Designing a nanobody against a lipoprotein from Acidobacterium

Target lipoprotein: MTVAVVGALLLCASPAARAANRAANMQKTALKLQNDLDQSLSESNFDALRRMVLRKDAATLVDAANARAQGHRPKRGPLHKAEKDLEKAFSSGLLNTDDATQLNLDLADFKDAVKNKYHKP

Starting nanobody, numbered sequentially along its chain: QVQLVESGGGLVQAGGSLRLSCAASGFIDSIDRMHWYRQAPGKEREWVAAINTGNGSAHYADSVKGRFTISRDNAKNTVYLQMNSLKPEDTAVYYCNVEEGGPGGRRTYYWGQGTQVTVSA

All structures and outcomes here are predicted by a model, and none has been measured.

1. What does changing the binder's N to S at position 55 do? The mutant ranks better than the starting design and becomes the current lead. In CDR2, N55 only grazes the target's N25, Y118 and K120, and S55 only grazes its H119. A smaller side chain may fit this edge more easily, but such faint contacts do not explain the gain.

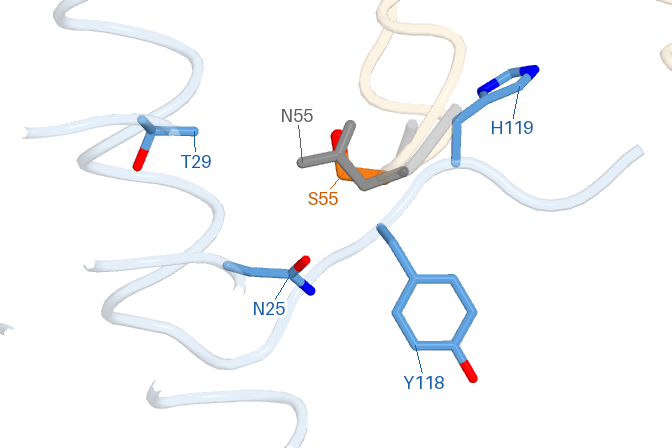
N to S at position 55, with the old side chain gray, the new one orange, and target N25, T29, Y118 and H119 blue. These views use one predicted model apiece and draw its polar contacts as dashes; the text follows the consensus of the predictions, so the two can differ.

2. How does R in place of N at position 52 of CDR2 fare? It scores far below the current lead and is dropped. The binder's N52 hydrogen-bonds to target D109, whereas arginine merely rests against it. Binder S57 also stops packing against target D112. Salt bridges gained elsewhere do not rescue the mutant, which suggests that the short amide's fit matters.

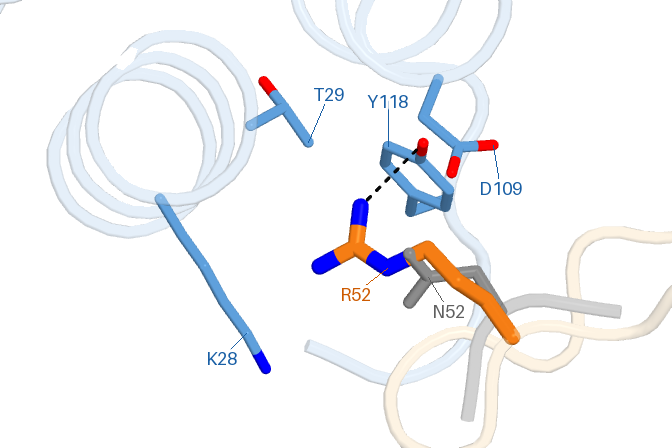
N to R at position 52, beside target K28, T29, D109 and Y118.

3. What about G to N at position 56? The ranking hardly moves, so glycine stays. Asparagine turns this CDR2 position's glancing contact with target H119 into closer packing, but leaning on that loop residue appears to add little.

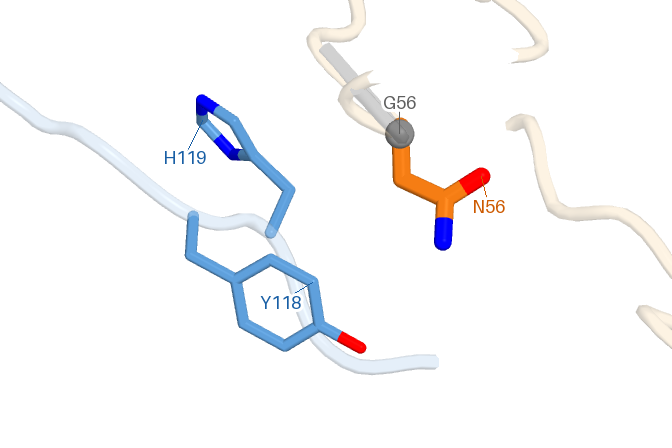
G to N at position 56, near target Y118 and H119.

4. What comes of pairing S to Q at position 55 with S to N at position 57? The mutant scores about level with the current lead, and neither change is kept. Binder Q55 reaches the target's N25 and Y118, while N57 gives up serine's hydrogen bond and packing with target D112. Binder R45 also gains a salt bridge to target D98, so gains and losses may cancel.

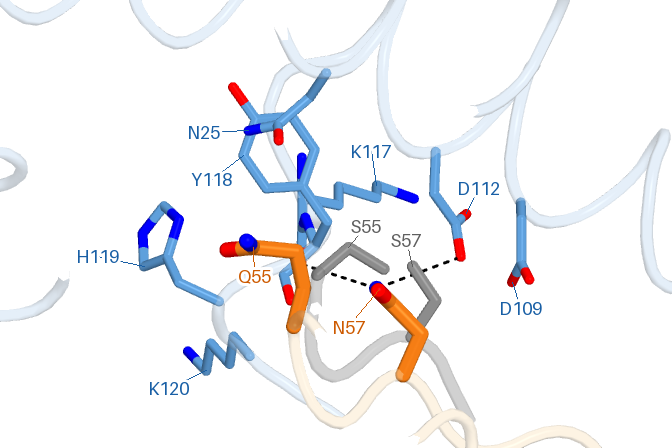
S to Q at position 55 and S to N at position 57, with target residues including N25, D112 and Y118.

5. How does the binder take A to K at position 50 together with E to Q at position 99? It is far less likely to bind, by the model, and both changes are discarded. In the lead, A50 of CDR2 sits against target L105, and E99 of CDR3 forms a salt bridge with target K32. The mutant cannot be placed reliably on the target. A long, charged side chain beside leucine, the loss of the bridge, or both could be responsible.

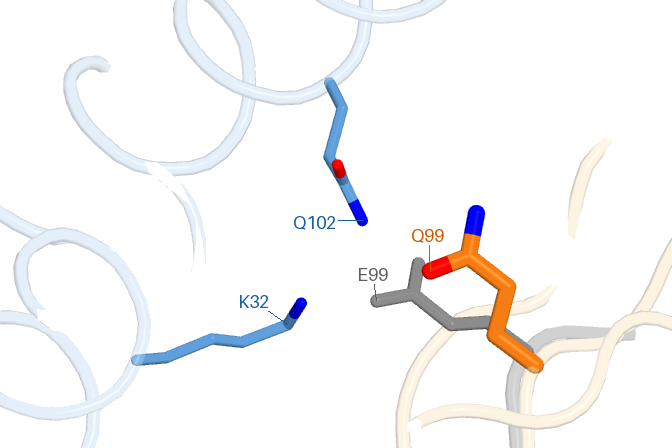
E to Q at position 99, overlaid on the earlier design's pose beside target K32 and Q102.

6. What happens with I to T at position 51? The mutant ranks worse, so isoleucine remains. Neither residue keeps steady contact with the target, yet binder S57 loses its packing against target D112. This position usually points into the nanobody's core, so a smaller, polar residue may give CDR2 less support.

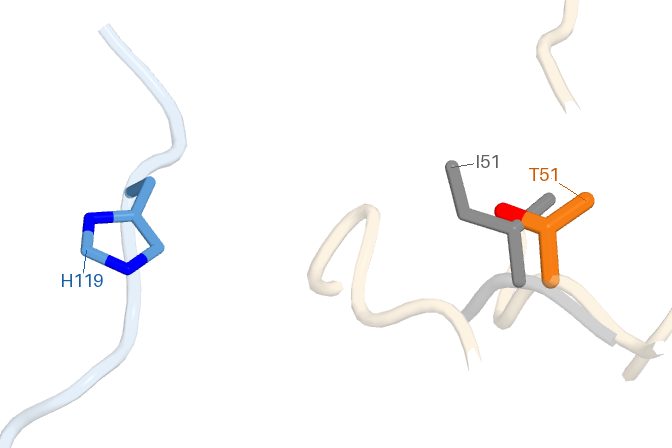
I to T at position 51, with target H119.

7. Where does R to N at position 33 leave the design? It scores far below the current lead, which stands. In CDR1, R33 lies against target L105 and forms salt bridges with the target's D106 and D109. The model finds no dependable arrangement for the mutant, plausibly because asparagine has neither the reach nor the charge to engage both acids.

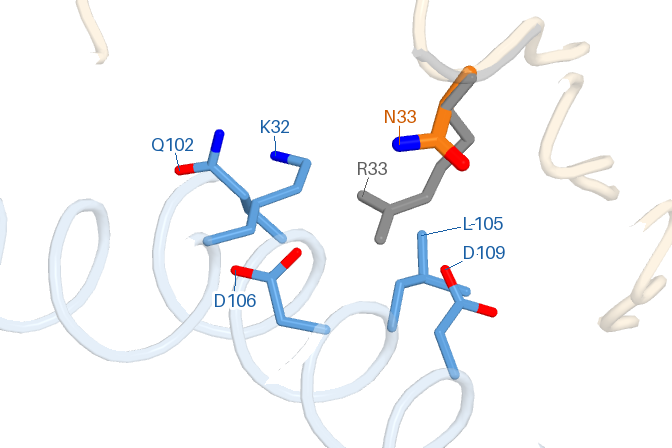
R to N at position 33, overlaid on the earlier design's pose among target K32, Q102, L105, D106 and D109.

8. What follows from R to P at position 106 plus Y to H at position 109? This CDR3 mutant ranks far better, and both changes carry forward. Binder position 106 still just brushes target Q39, and histidine keeps tyrosine's hydrogen bond to target Q102. Elsewhere, binder D32 gains a salt bridge to target K32. Proline may steady the loop, but the local contacts do not explain so large a gain, and neither change can be credited alone.

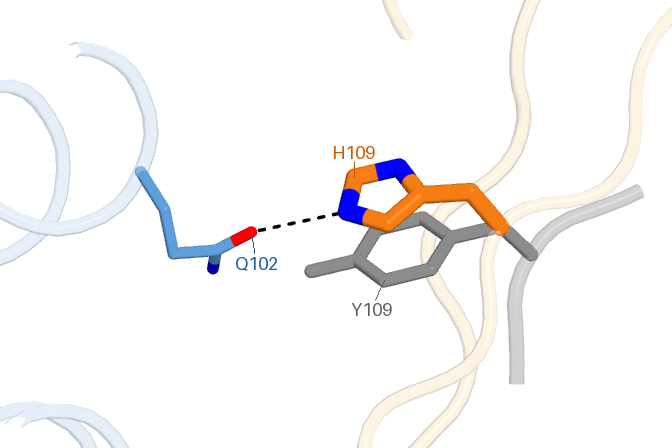
Y to H at position 109, next to target Q102.

9. How does N to V at position 52 compare? By the model, it is less likely to bind than the current lead, so asparagine stays. Valine's side chain cannot hydrogen-bond and scarcely reaches target D109, while binder H59 loses its hydrogen bond to target D112. This acidic patch seems to prefer a polar partner.

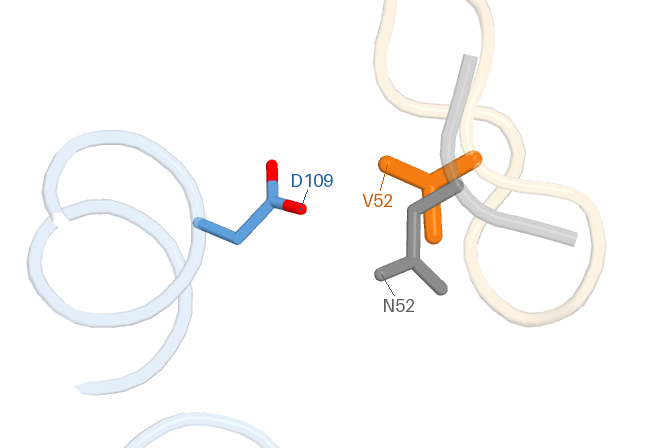
N to V at position 52, facing target D109.

10. What if N to R at position 52 comes with G to T at position 104? The pair ranks worse and is set aside. This time binder R52 forms a salt bridge with target D109 in place of asparagine's hydrogen bond. In CDR3, T104 skims target N35 just as glycine does. The two effects cannot be separated, but matching charges is evidently no guarantee of a better ranking.

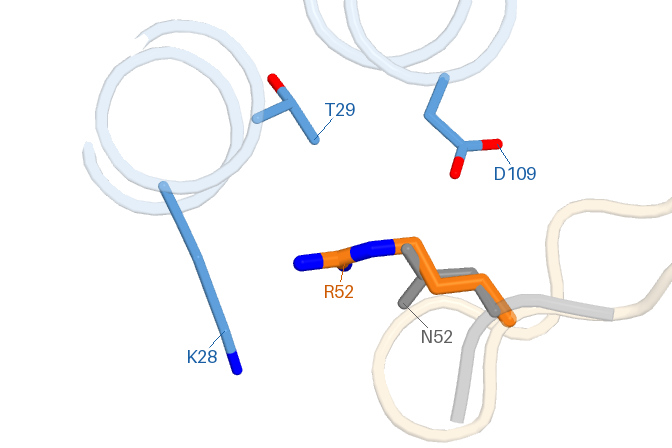
N to R at position 52, with target K28, T29 and D109.

11. And N to D at position 52? The mutant scores below the current lead and is not kept. Aspartate gains a salt bridge to target K28, but it replaces the hydrogen bond to target D109 with two negative charges close together. Since the two side chains are nearly the same shape, the result points to the value of asparagine's hydrogen-bond donor.

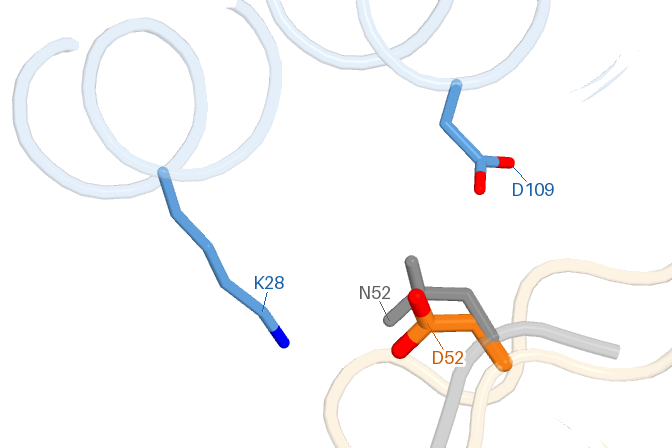
N to D at position 52, near target K28 and D109.

12. What do S to T at position 57 and P to F at position 106 do together? They rank worse, leaving the lead unchanged. Binder T57 loses serine's hydrogen bond to target D112, and F106 makes only faint contact with target N35 and Q39. The binder's N52 and H59 also lose contacts with target D109. A disturbed CDR2 or the missing proline could account for the drop.

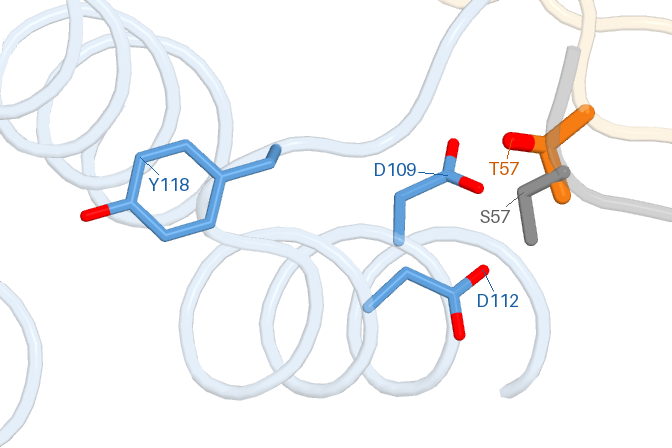
S to T at position 57, beside target D109, D112 and Y118.

13. How does N to L at position 52 fare alongside S to H at position 55? The mutant is far less likely to bind, by the model, and is discarded. Binder L52 touches target D109 without hydrogen-bonding to it, and H55 settles against target N25. The lost bond fits the earlier results at position 52, though histidine may share the blame.

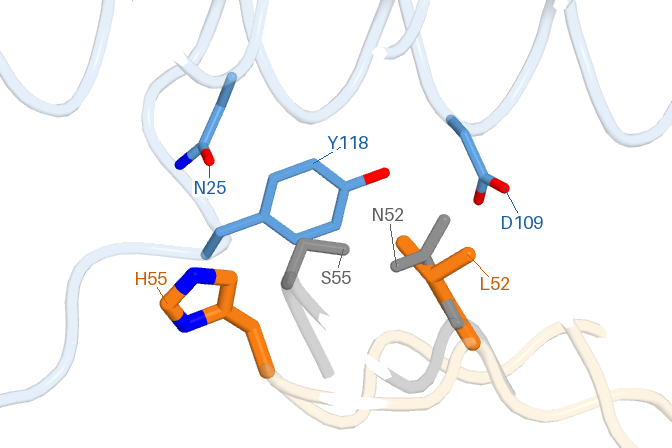
N to L at position 52 and S to H at position 55, with target N25, D109 and Y118.

14. What is the effect of D to Y at position 32? The mutant scores above the current lead and replaces it. This CDR1 position gives up its salt bridge with target K32 but now packs against both K28 and K32 of the target. Binder R33 also no longer sits close to the like charge of target K32. An aromatic ring along the lysines' hydrocarbon stems may be worth more than an exposed charge pair.

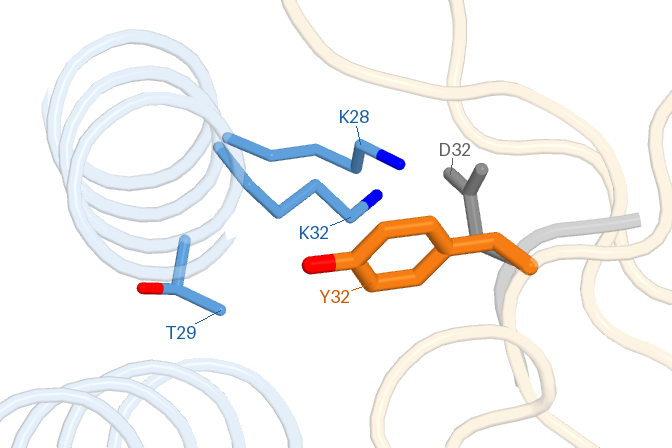
D to Y at position 32, beside target K28, T29 and K32.

15. What does S to H at position 55 do on its own? It ranks worse, and serine is retained. Serine hardly meets the target, whereas histidine presses against the target's N25, D109 and Y118. The rigid ring may fit awkwardly where flexible glutamine, in a paired change, is tolerated.

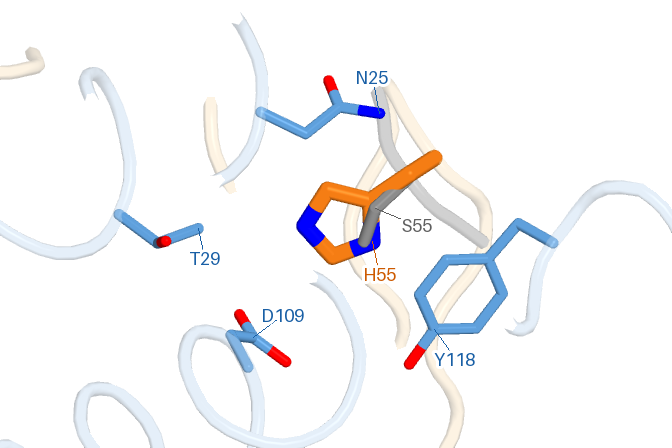
S to H at position 55, among target N25, T29, D109 and Y118.

16. How about P to Y at position 103? By the model, the mutant is about as likely to bind as the current lead, so proline stays. This CDR3 residue keeps its packing with target K28 and L31 but loses that with K32, while the backbone of binder G105 gains a hydrogen bond to target Q39. Either ring seems able to cover this patch.

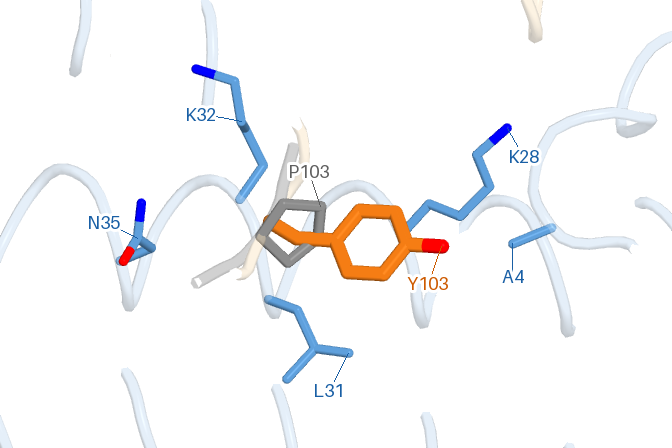
P to Y at position 103, with target residues including K28, L31, K32 and N35.

17. What results from A to F at position 50? The mutant ranks far worse and is dropped. Binder A50 fits against target L105, and with phenylalanine the model cannot settle on a complex. There is probably too little room for a large side chain, which would also fit the result of the paired mutant with lysine here.

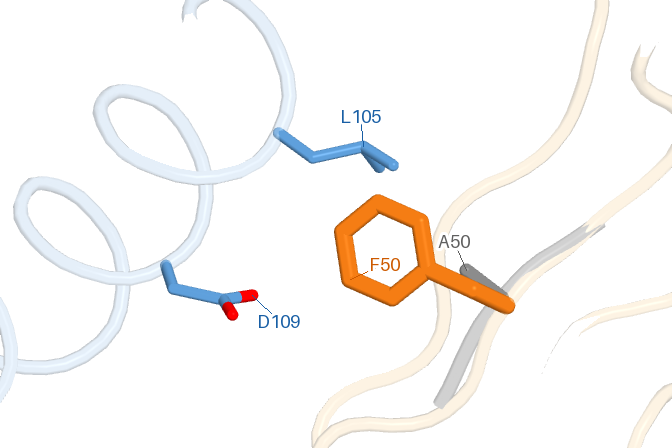
A to F at position 50, overlaid on the earlier design's pose beside target L105 and D109.

The best design overall is mutant 14, which ranks far better than the start and has a confidently predicted interface. It carries D to Y at position 32, N to S at position 55, R to P at position 106 and Y to H at position 109.

Final sequence: QVQLVESGGGLVQAGGSLRLSCAASGFIDSIYRMHWYRQAPGKEREWVAAINTGSGSAHYADSVKGRFTISRDNAKNTVYLQMNSLKPEDTAVYYCNVEEGGPGGPRTHYWGQGTQVTVSA

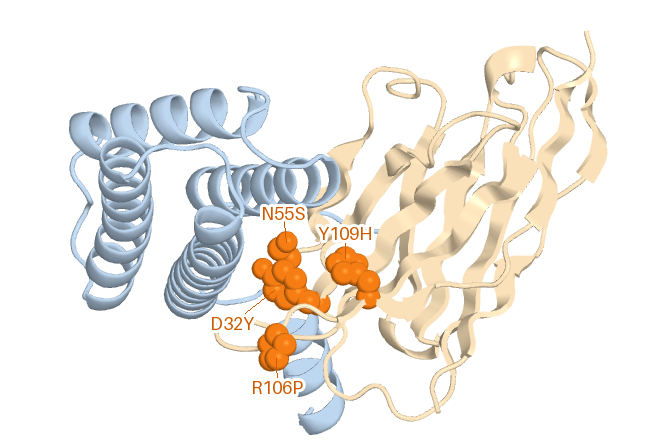
The final complex, with the target pale blue, the binder pale orange and the side chains that differ from the start as orange spheres.

The predictions favor a binder that surrounds target L105 and gives the acids on the same helix well-fitted partners. On the binder, that means a long, positive R33 for target D106 and D109, a small A50 against target L105, and short hydrogen-bond donors, N52 for target D109 and S57 for target D112. Binder W47 and H59 complete this patch, and R107 bridges to target D36 and D99, though these three are never varied.

Along the target's K28, L31 and K32, the favored design offers an aromatic residue at binder position 32, a ring at 103 and a negative charge at 99. The predictions also favor keeping the binder's P106 and H109 together, its small S55 at the edge, and I51 behind CDR2. They argue against bulk at position 50, histidine at 55 and replacing R33 or N52, even where a substitute adds packing or a salt bridge.